Designing an antibody Fv against a CdiI immunity protein

The target was a CdiI immunity protein domain-containing protein from Oxalobacteraceae, and the sequence used may represent just one domain of it.

Target sequence: MNDLPEPIKSILRDYCHVEWFEINELADDVRSGNRKFDVVALKEQFESMISEENDITQLVNSLTFNEFVSMDEVRSWLREIYSVVFPK

Starting Fv: VH: QVQLEQSGAEVKKPGSSVKVSCKASGPHVSLYSISWVRQAPGQGLEWMGRINLFLGRGNYAQKFQGRVTFTADKSTATSYMELRSLKSEDTAVYYCARYPGIESRTGMAVWGLGTTVTVSS VL: DIVMTQSPLSLPVIPGEPASISCRSSQSLVYSNGYTILDWYLQKPGQSPQLLIYLVSKRASGVPDRFSGSGSGTDFTLTISRVEAEDVGVYYCLQRSHPPINTFGGGTKLEIK

Backbone model:
Amino acid sequence: MNDLPEPIKSILRDYCHVEWFEINELADDVRSGNRKFDVVALKEQFESMISEENDITQLVNSLTFNEFVSMDEVRSWLREIYSVVFPK
Amino acid sequence: QVQLEQSGAEVKKPGSSVKVSCKASGPHVSLYSISWVRQAPGQGLEWMGRINLFLGRGNYAQKFQGRVTFTADKSTATSYMELRSLKSEDTAVYYCARYPGIESRTGMAVWGLGTTVTVSS
Amino acid sequence: DIVMTQSPLSLPVIPGEPASISCRSSQSLVYSNGYTILDWYLQKPGQSPQLLIYLVSKRASGVPDRFSGSGSGTDFTLTISRVEAEDVGVYYCLQRSHPPINTFGGGTKLEIK
Repeated sequence: MNDLPEPIKSILRDYCHVEWFEINELADDVRSGNRKFDVVALKEQFESMISEENDITQLVNSLTFNEFVSMDEVRSWLREIYSVVFPK
Repeated sequence: QVQLEQSGAEVKKPGSSVKVSCKASGPHVSLYSISWVRQAPGQGLEWMGRINLFLGRGNYAQKFQGRVTFTADKSTATSYMELRSLKSEDTAVYYCARYPGIESRTGMAVWGLGTTVTVSS
Repeated sequence: DIVMTQSPLSLPVIPGEPASISCRSSQSLVYSNGYTILDWYLQKPGQSPQLLIYLVSKRASGVPDRFSGSGSGTDFTLTISRVEAEDVGVYYCLQRSHPPINTFGGGTKLEIK
């Protein structure tokens, strides 16, 4: 898999990068309806990545400059971010 | 809000090692990185590297490759910096800083108070 | 690693007058997302460093508007429009445009004449 759909590709690059990790700002944008991106699509795309069976570890690393070594680490990290951005 | 608590001052002999801790507090702090920066007496700031608290893995400036190791305890949001084979020129204040800052893309907005490490014979 | 060079090393100023501090990088700081990621920090005597400016020109929370940053590519300037006594300390630039490595400049000491 060489690419991710929008908006999650841009969200990972712009909110979840090692130099600009701003998940509280992302959560505020989701909550306020800031309309910078399709919130419903983003939520579904996070959920899809958390259940992703293919190994997209290096794709996530390339977008975020993180050094994940397995999909288990990526999924665990995405679950934490998901819980902040989309609380129940 | 986010706060960084550093361990107390250390006096060490040449050839030994030192391990300094930096505990982050506040919401979701384990998702953020901690930067380590040192300052020898009368000298400028030196960026030593960064550790991702979630992953427990660090990146090191070239000067410190092979001599410094960063570790993390995600459950306590604590980073540790261990510097080995100490020399007198390692006498410095060692700071931790939260990375990136609270506001979007702000850099190191939150700093610890520093830990003085003195290396003397 | 990127080299960051500051000038001058020491800057004596008269209160009420402007001051400028230069920072030059060995490589362009324009990152692939279009941002230029250059910060300025002030370390007052006996204190931890504090963030003043990020992304070249954005003031951190609580920083007075007499502080401003400018520049592009490899050349950057911190300007204090009217220096006050509490502005004394050492100013550092930091590049963050070449992840995962950051680099401080050597520092510029601002002193009251």

Residues were numbered sequentially along each chain, not by an antibody scheme. The site on the target was acidic and studded with aromatic side chains. It comprised a loop from H17 to E22, another from F65 to V69, and neighbouring helices, including the one bearing E73, S76, W77 and E80. All structures here were modelled, and every effect on binding was a computed estimate with no experimental test behind it. Each round made substitutions in the incumbent, the best design up to that point.

1. Heavy-chain H28F with light-chain R96Y was predicted to be very harmful, and the starting design remained the incumbent. H28 had rested against target V84, while R96 had formed a salt bridge with target E19 and hydrogen-bonded to its backbone. The variant could not be placed reliably on the target. Losing the positive charge beside E19 was a plausible cause, though the two substitutions could not be separated.

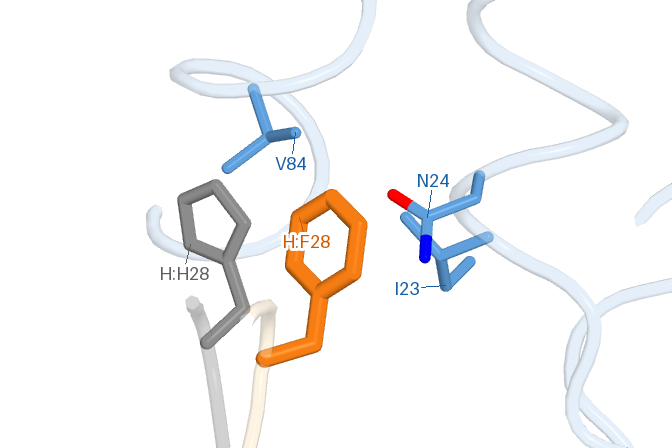
Heavy-chain H28F near target I23, N24 and V84, with the old side chain gray, the new one orange and target residues blue. These views use one predicted model apiece and draw its polar contacts as dashes; the text goes by what most predictions agree on, which may be fewer bonds.

2. Heavy-chain Y32W/F54Y with light-chain P99L was predicted to be harmful and was dropped. Y32 had lain against target F21, F54 against target S76, W77 and E80, and P99 against target H17, E19 and F65. Every replacement was larger, so crowding was possible, but the modelled complex was too uncertain to show it.

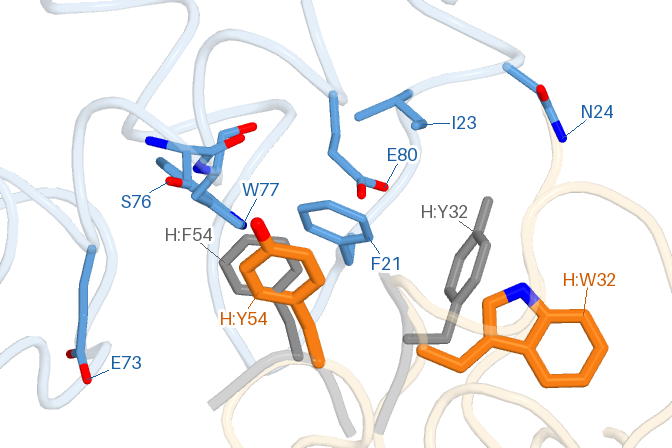
Heavy-chain Y32W/F54Y with target F21, N24, S76, W77 and E80.

3. The prediction for heavy-chain F54S with light-chain R96K was also harmful, and the incumbent stood. No dependable binding mode emerged. Serine lacked the ring that had covered target S76 and W77, and lysine kept the charge suited to target E19 but not arginine's broad hydrogen-bonding group. Either loss could have mattered.

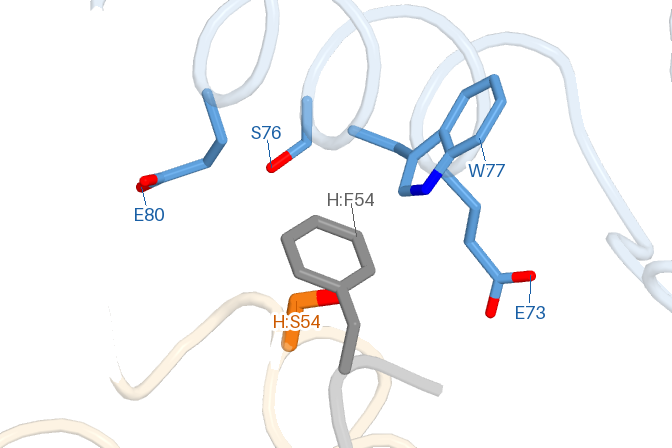
Heavy-chain F54S beside target E73, S76, W77 and E80.

4. Pairing heavy-chain R57Y with light-chain R96F was predicted to be severely harmful, and neither was kept. R57 had hydrogen-bonded to the backbone of target E67 and formed a salt bridge with E73, much as R96 had engaged target E19. The variant found no convincing placement, perhaps because neutral rings made poor partners for those carboxylates.

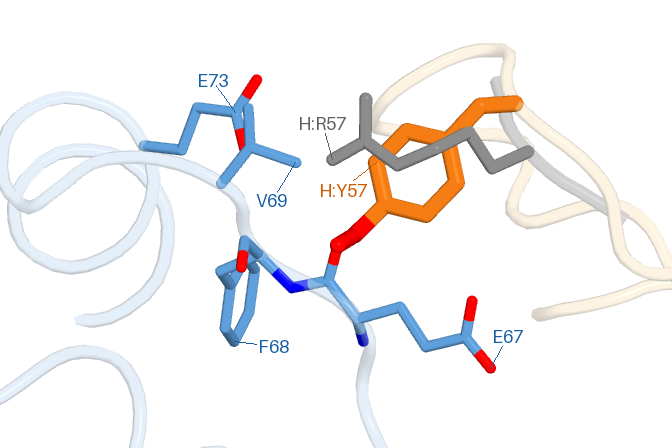
Heavy-chain R57Y among target E67, F68, V69 and E73.

5. Light-chain N33D/P99K came out as very harmful in the prediction and was discarded. N33 had touched target W20, and P99 had nestled against target H17, E19 and F65. The new contacts could not be read with confidence. Aspartate may have been repelled by the acidic surface, or a long, charged lysine may have fitted badly where a compact ring had sat.

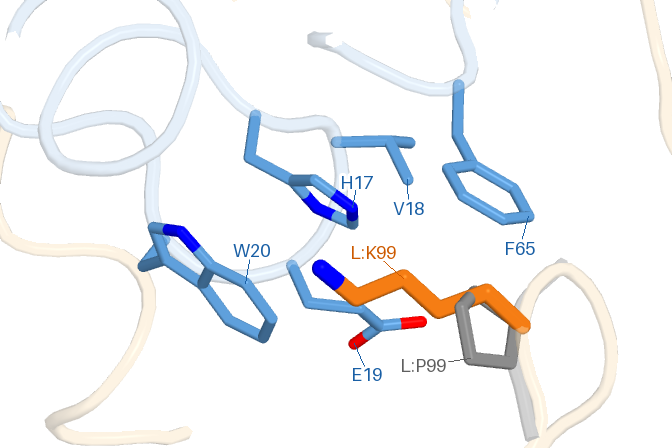
Light-chain P99K, laid onto the earlier design's pose, with target H17, E19, W20 and F65.

6. Heavy-chain H28I/F54L was predicted to be harmless but no improvement, so the incumbent stayed. I28 let go of target V84, while L54 still covered target S76 and W77, though not E80. Elsewhere, heavy-chain S30 gained a hydrogen bond to target E80, and CDR-H3 lost its backbone hydrogen bonds to target E22. Apparently an aliphatic side chain could stand in at position 54, and the V84 contact was dispensable.

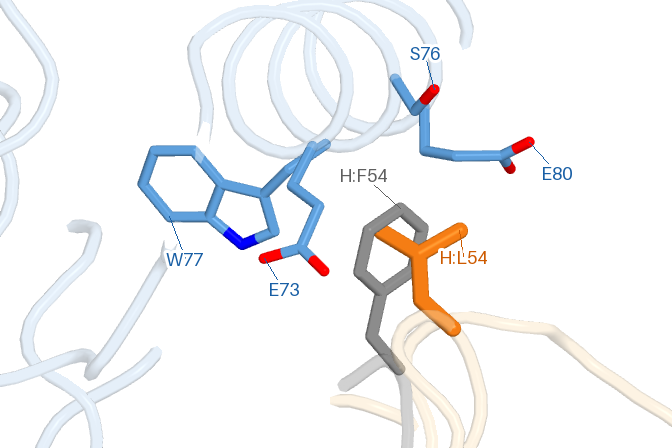
Heavy-chain F54L with target E73, S76, W77 and E80.

7. Heavy-chain R57Y, this time with light-chain I37F, was predicted to be highly harmful and was rejected. Tyrosine again removed the charge that had paired with target E73, and phenylalanine added bulk where I37 had met target W20. With no trustworthy model of the complex, neither could be singled out.

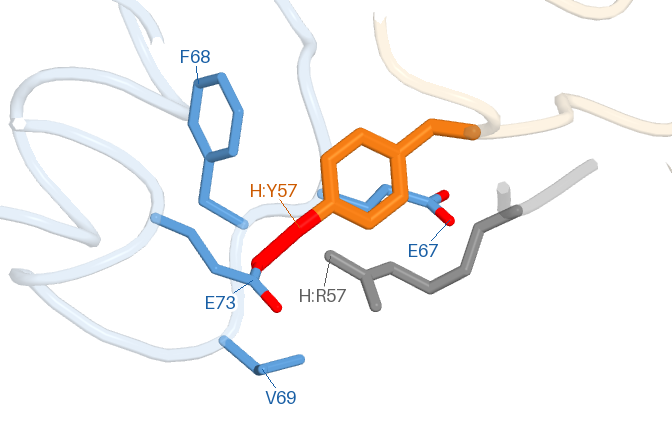
Heavy-chain R57Y alongside target E67, F68, V69 and E73.

8. Heavy-chain Y32I/L55N/G101W was computed to be harmless, about level with the incumbent, which was retained. I32 lost the contact with target F21, and N55 only grazed target F68, where leucine had packed. W101, however, reached target N24. Gains and losses may have cancelled, or each may simply have been small.

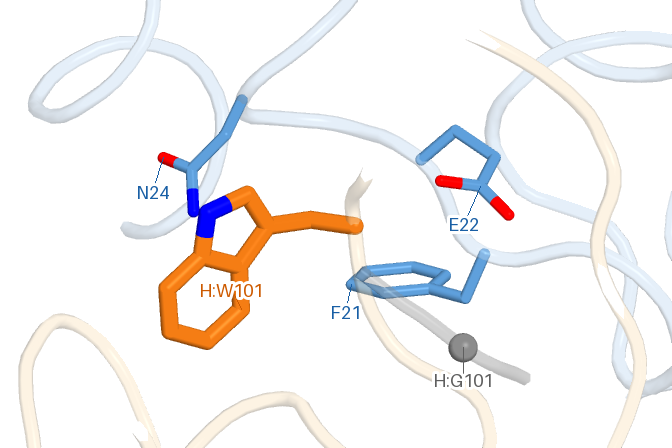
Heavy-chain G101W, with the old binder laid onto the new pose, near target F21, E22 and N24.

9. Heavy-chain P100G with light-chain G34R was predicted to be very helpful, and this variant became the incumbent. The contacts did not readily explain it. P100 had packed against target E19, W20 and F21, whereas glycine merely brushed F21 and E22, and CDR-H3 lost hydrogen bonds to target E19 and E22. R34 made new contact with target R13 despite their like charges. A freer CDR-H3 or extra positive charge near an acidic site might have contributed.

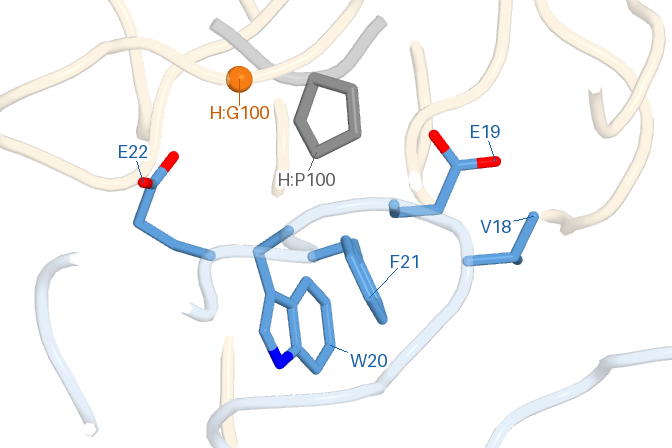
Heavy-chain P100G beside the target loop from V18 to E22.

10. Adding heavy-chain S33A/L55T and light-chain K58N was predicted to be helpful, and all three were carried forward. T55 lay against target F68 and E73, just as leucine had in the incumbent. The other two positions made no consistent contact with the target before or after, so the interface offered no clear reason for the gain.

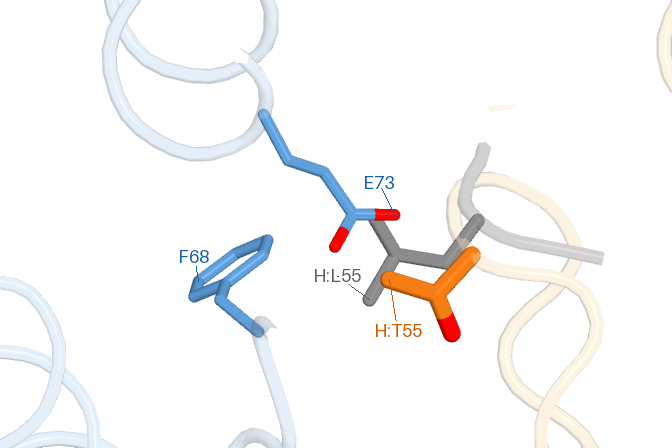
Heavy-chain L55T next to target F68 and E73.

11. Heavy-chain G58D with light-chain P99G was predicted to be very harmful, leaving the round 10 design as the incumbent. G58 had sat at the edge of target E67, where an aspartate could be repelled, and P99G removed the ring that had met target H17, E19 and F65. Both explanations remained inferences, since the variant had no well-defined placement.

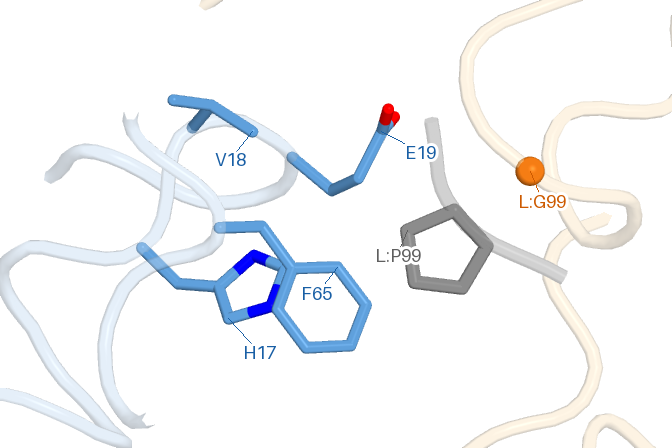
Light-chain P99G with target H17, V18, E19 and F65.

12. A strongly harmful effect was predicted for heavy-chain R57D with light-chain Y31V, and the pair was set aside. D57 gave up the salt bridge to target E73 and put a negative charge close to target E67. V31 lost tyrosine's hydrogen bond to target H17 and its packing against H17 and W20. Target D14 also lost its bonds to heavy-chain R105 and light-chain R34, so both sides of the interface appeared to suffer.

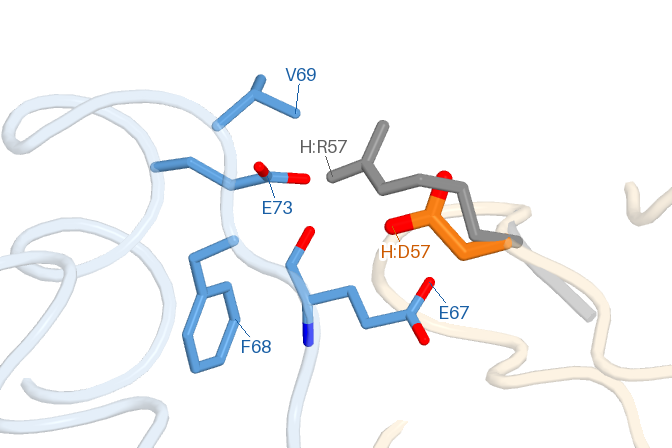
Heavy-chain R57D among target E67, F68, V69 and E73.

13. Heavy-chain Y32I/T106R was predicted to be harmful and was not adopted. I32 again lost touch with target F21. T106 had only skimmed target E22, and arginine found no stable partner despite its complementary charge. Heavy-chain R105 also lost its hydrogen bond to the backbone of target D14. Y32I had been tolerated in round 8, but in different company, so blame could not be assigned.

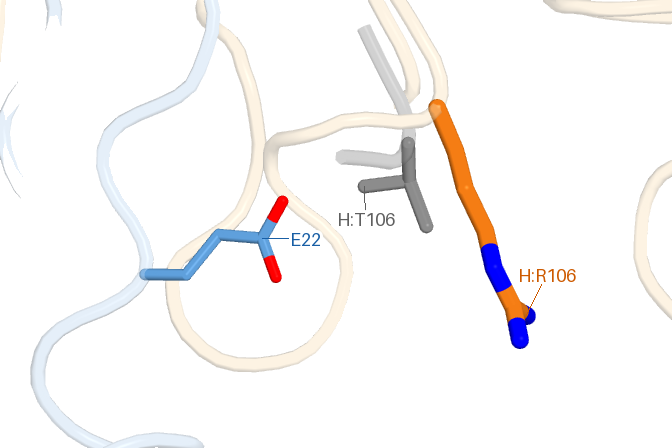
Heavy-chain T106R near target E22.

14. Heavy-chain Y99R with light-chain Y31L was modelled as very harmful, and the incumbent held. R99 gained a hydrogen bond to the backbone of target V18 and packed against F21, where tyrosine had made little contact. Light-chain L31, however, lost target H17 and W20, and the bonds to target D14 disappeared as in round 12. The recurrence suggested that an aliphatic residue could not replace this light-chain tyrosine.

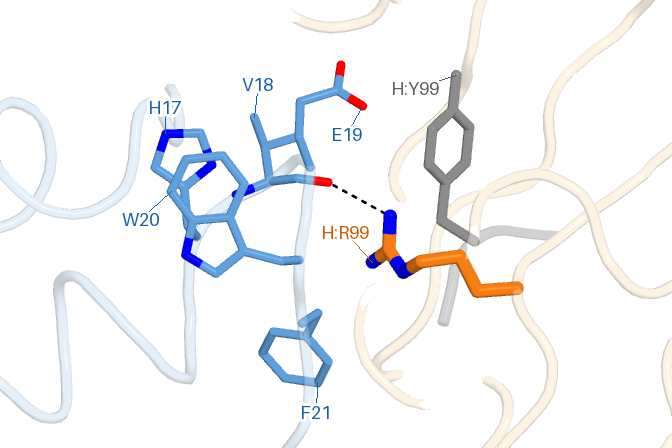
Heavy-chain Y99R beside the target loop from H17 to F21.

15. Heavy-chain F54N with light-chain I101L was predicted to be very harmful and went no further. N54 scarcely reached target S76 and W77, while light-chain position 101 had no lasting target contact with either side chain. Lost hydrophobic packing at 54 was the likelier cause, consistent with the earlier serine and leucine variants.

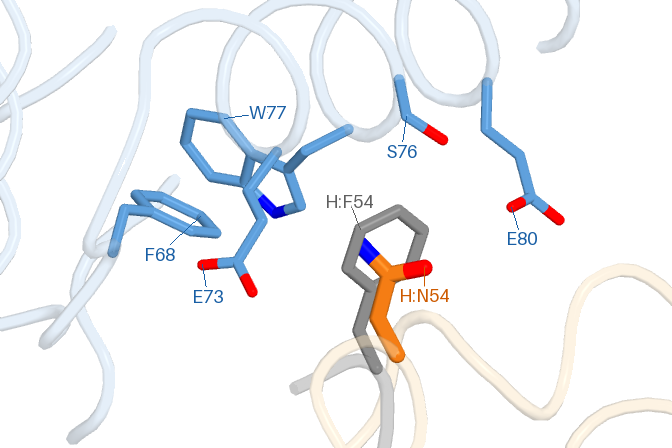
Heavy-chain F54N with target F68, S76, W77 and E80.

16. For heavy-chain L31M/Y32P with light-chain Y31F, the predicted effect was severely harmful, and the incumbent was unchanged. Heavy-chain L31 and Y32 had both pressed against target F21, and proline may have distorted their loop. On the light chain, phenylalanine lacked the hydroxyl for a hydrogen bond to target H17. The model was too uncertain to distinguish these possibilities.

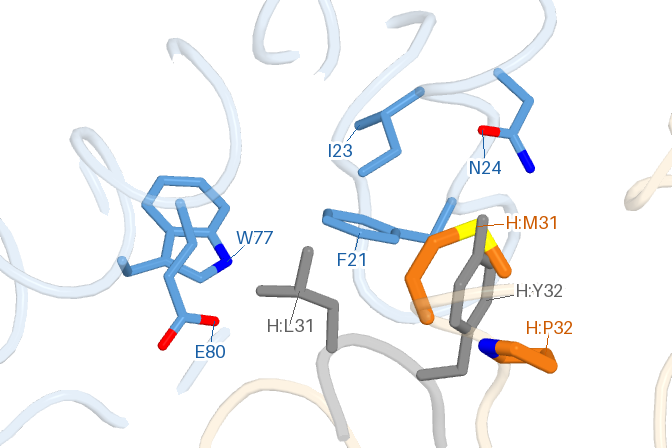
Heavy-chain L31M/Y32P near target F21, I23, N24, W77 and E80.

17. Heavy-chain L31K/G100P was predicted to be very harmful and was abandoned. No reliable complex emerged. Lysine put a charge where leucine had packed against target F21 and E80, and proline reversed the heavy-chain half of round 9. The result fitted a preference for glycine at 100 without proving it, because L31K came along too.

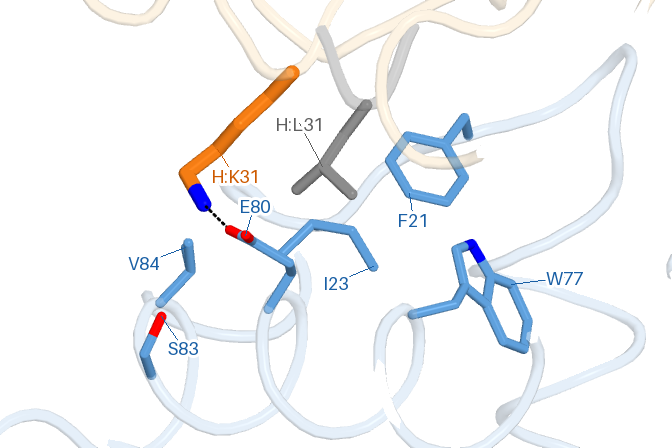
Heavy-chain L31K among target F21, I23, W77, E80 and V84.

18. Heavy-chain M108E with light-chain I37L was predicted to be helpful and gave a new incumbent. L37 kept the contact with target W20, and position 108 had no persistent target contact before or after. The Fv shifted, bringing heavy-chain P27 onto target N24 with a backbone hydrogen bond and heavy-chain F54 onto target F68. Meanwhile heavy-chain R105 released the backbone of target D14, and light-chain Y35 left target W20. The new seating may have explained the gain, but neither substitution could take sole credit.

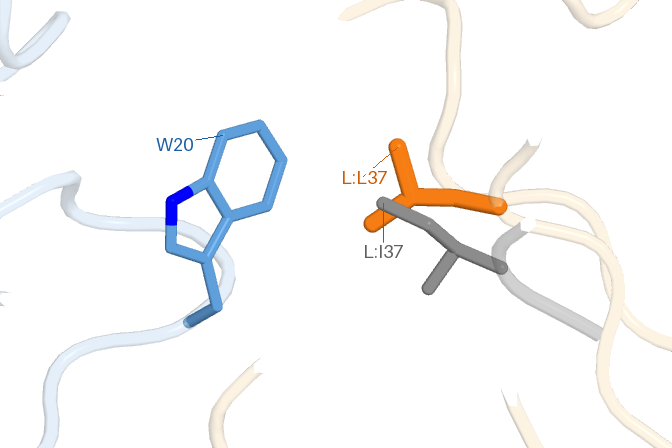
Light-chain I37L beside target W20.

The round 18 design was the best overall, predicted to be far better than the start, and its interface was modelled with confidence. It carried heavy-chain S33A/L55T/P100G/M108E and light-chain G34R/I37L/K58N.

Final Fv: VH: QVQLEQSGAEVKKPGSSVKVSCKASGPHVSLYAISWVRQAPGQGLEWMGRINLFTGRGNYAQKFQGRVTFTADKSTATSYMELRSLKSEDTAVYYCARYGGIESRTGEAVWGLGTTVTVSS VL: DIVMTQSPLSLPVIPGEPASISCRSSQSLVYSNRYTLLDWYLQKPGQSPQLLIYLVSNRASGVPDRFSGSGSGTDFTLTISRVEAEDVGVYYCLQRSHPPINTFGGGTKLEIK

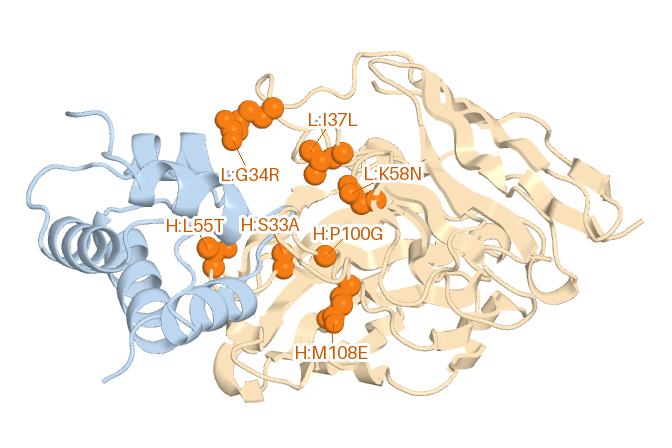
The whole final complex, with the target pale blue, the binder pale orange and side chains that differ from the start as orange spheres.

Taken together, the predictions favored a binder that met this target's carboxylates with well-placed arginines and polar groups. Heavy-chain R57 engaged target E73 and the E67 backbone, while heavy-chain R50 and light-chain R96 and N102 surrounded target E19. In the final model, heavy-chain K74, R98 and R105 also paired with target E80, E22 and D29, respectively, though those positions were never varied.

Around the target's aromatic residues, the predictions favored a sizeable hydrophobic side chain, phenylalanine or leucine, at heavy-chain 54 against W77, and retention of heavy-chain L31 against F21. On the light chain they favored tyrosine at 31 for target H17 and W20, leucine or isoleucine at 37 for W20, and proline at 99 for H17, E19 and F65. Glycine at heavy-chain 100 together with arginine at light-chain 34 gave the largest predicted gain.

The changes to avoid were replacing heavy-chain R57 or light-chain Y31, R96 or P99, and putting a small polar residue at heavy-chain 54. Added positive charge was no guarantee of improvement, even on so acidic a site. Because substitutions always came in groups, these preferences remained inferences, but every predicted gain left those anchoring residues intact and altered others around them.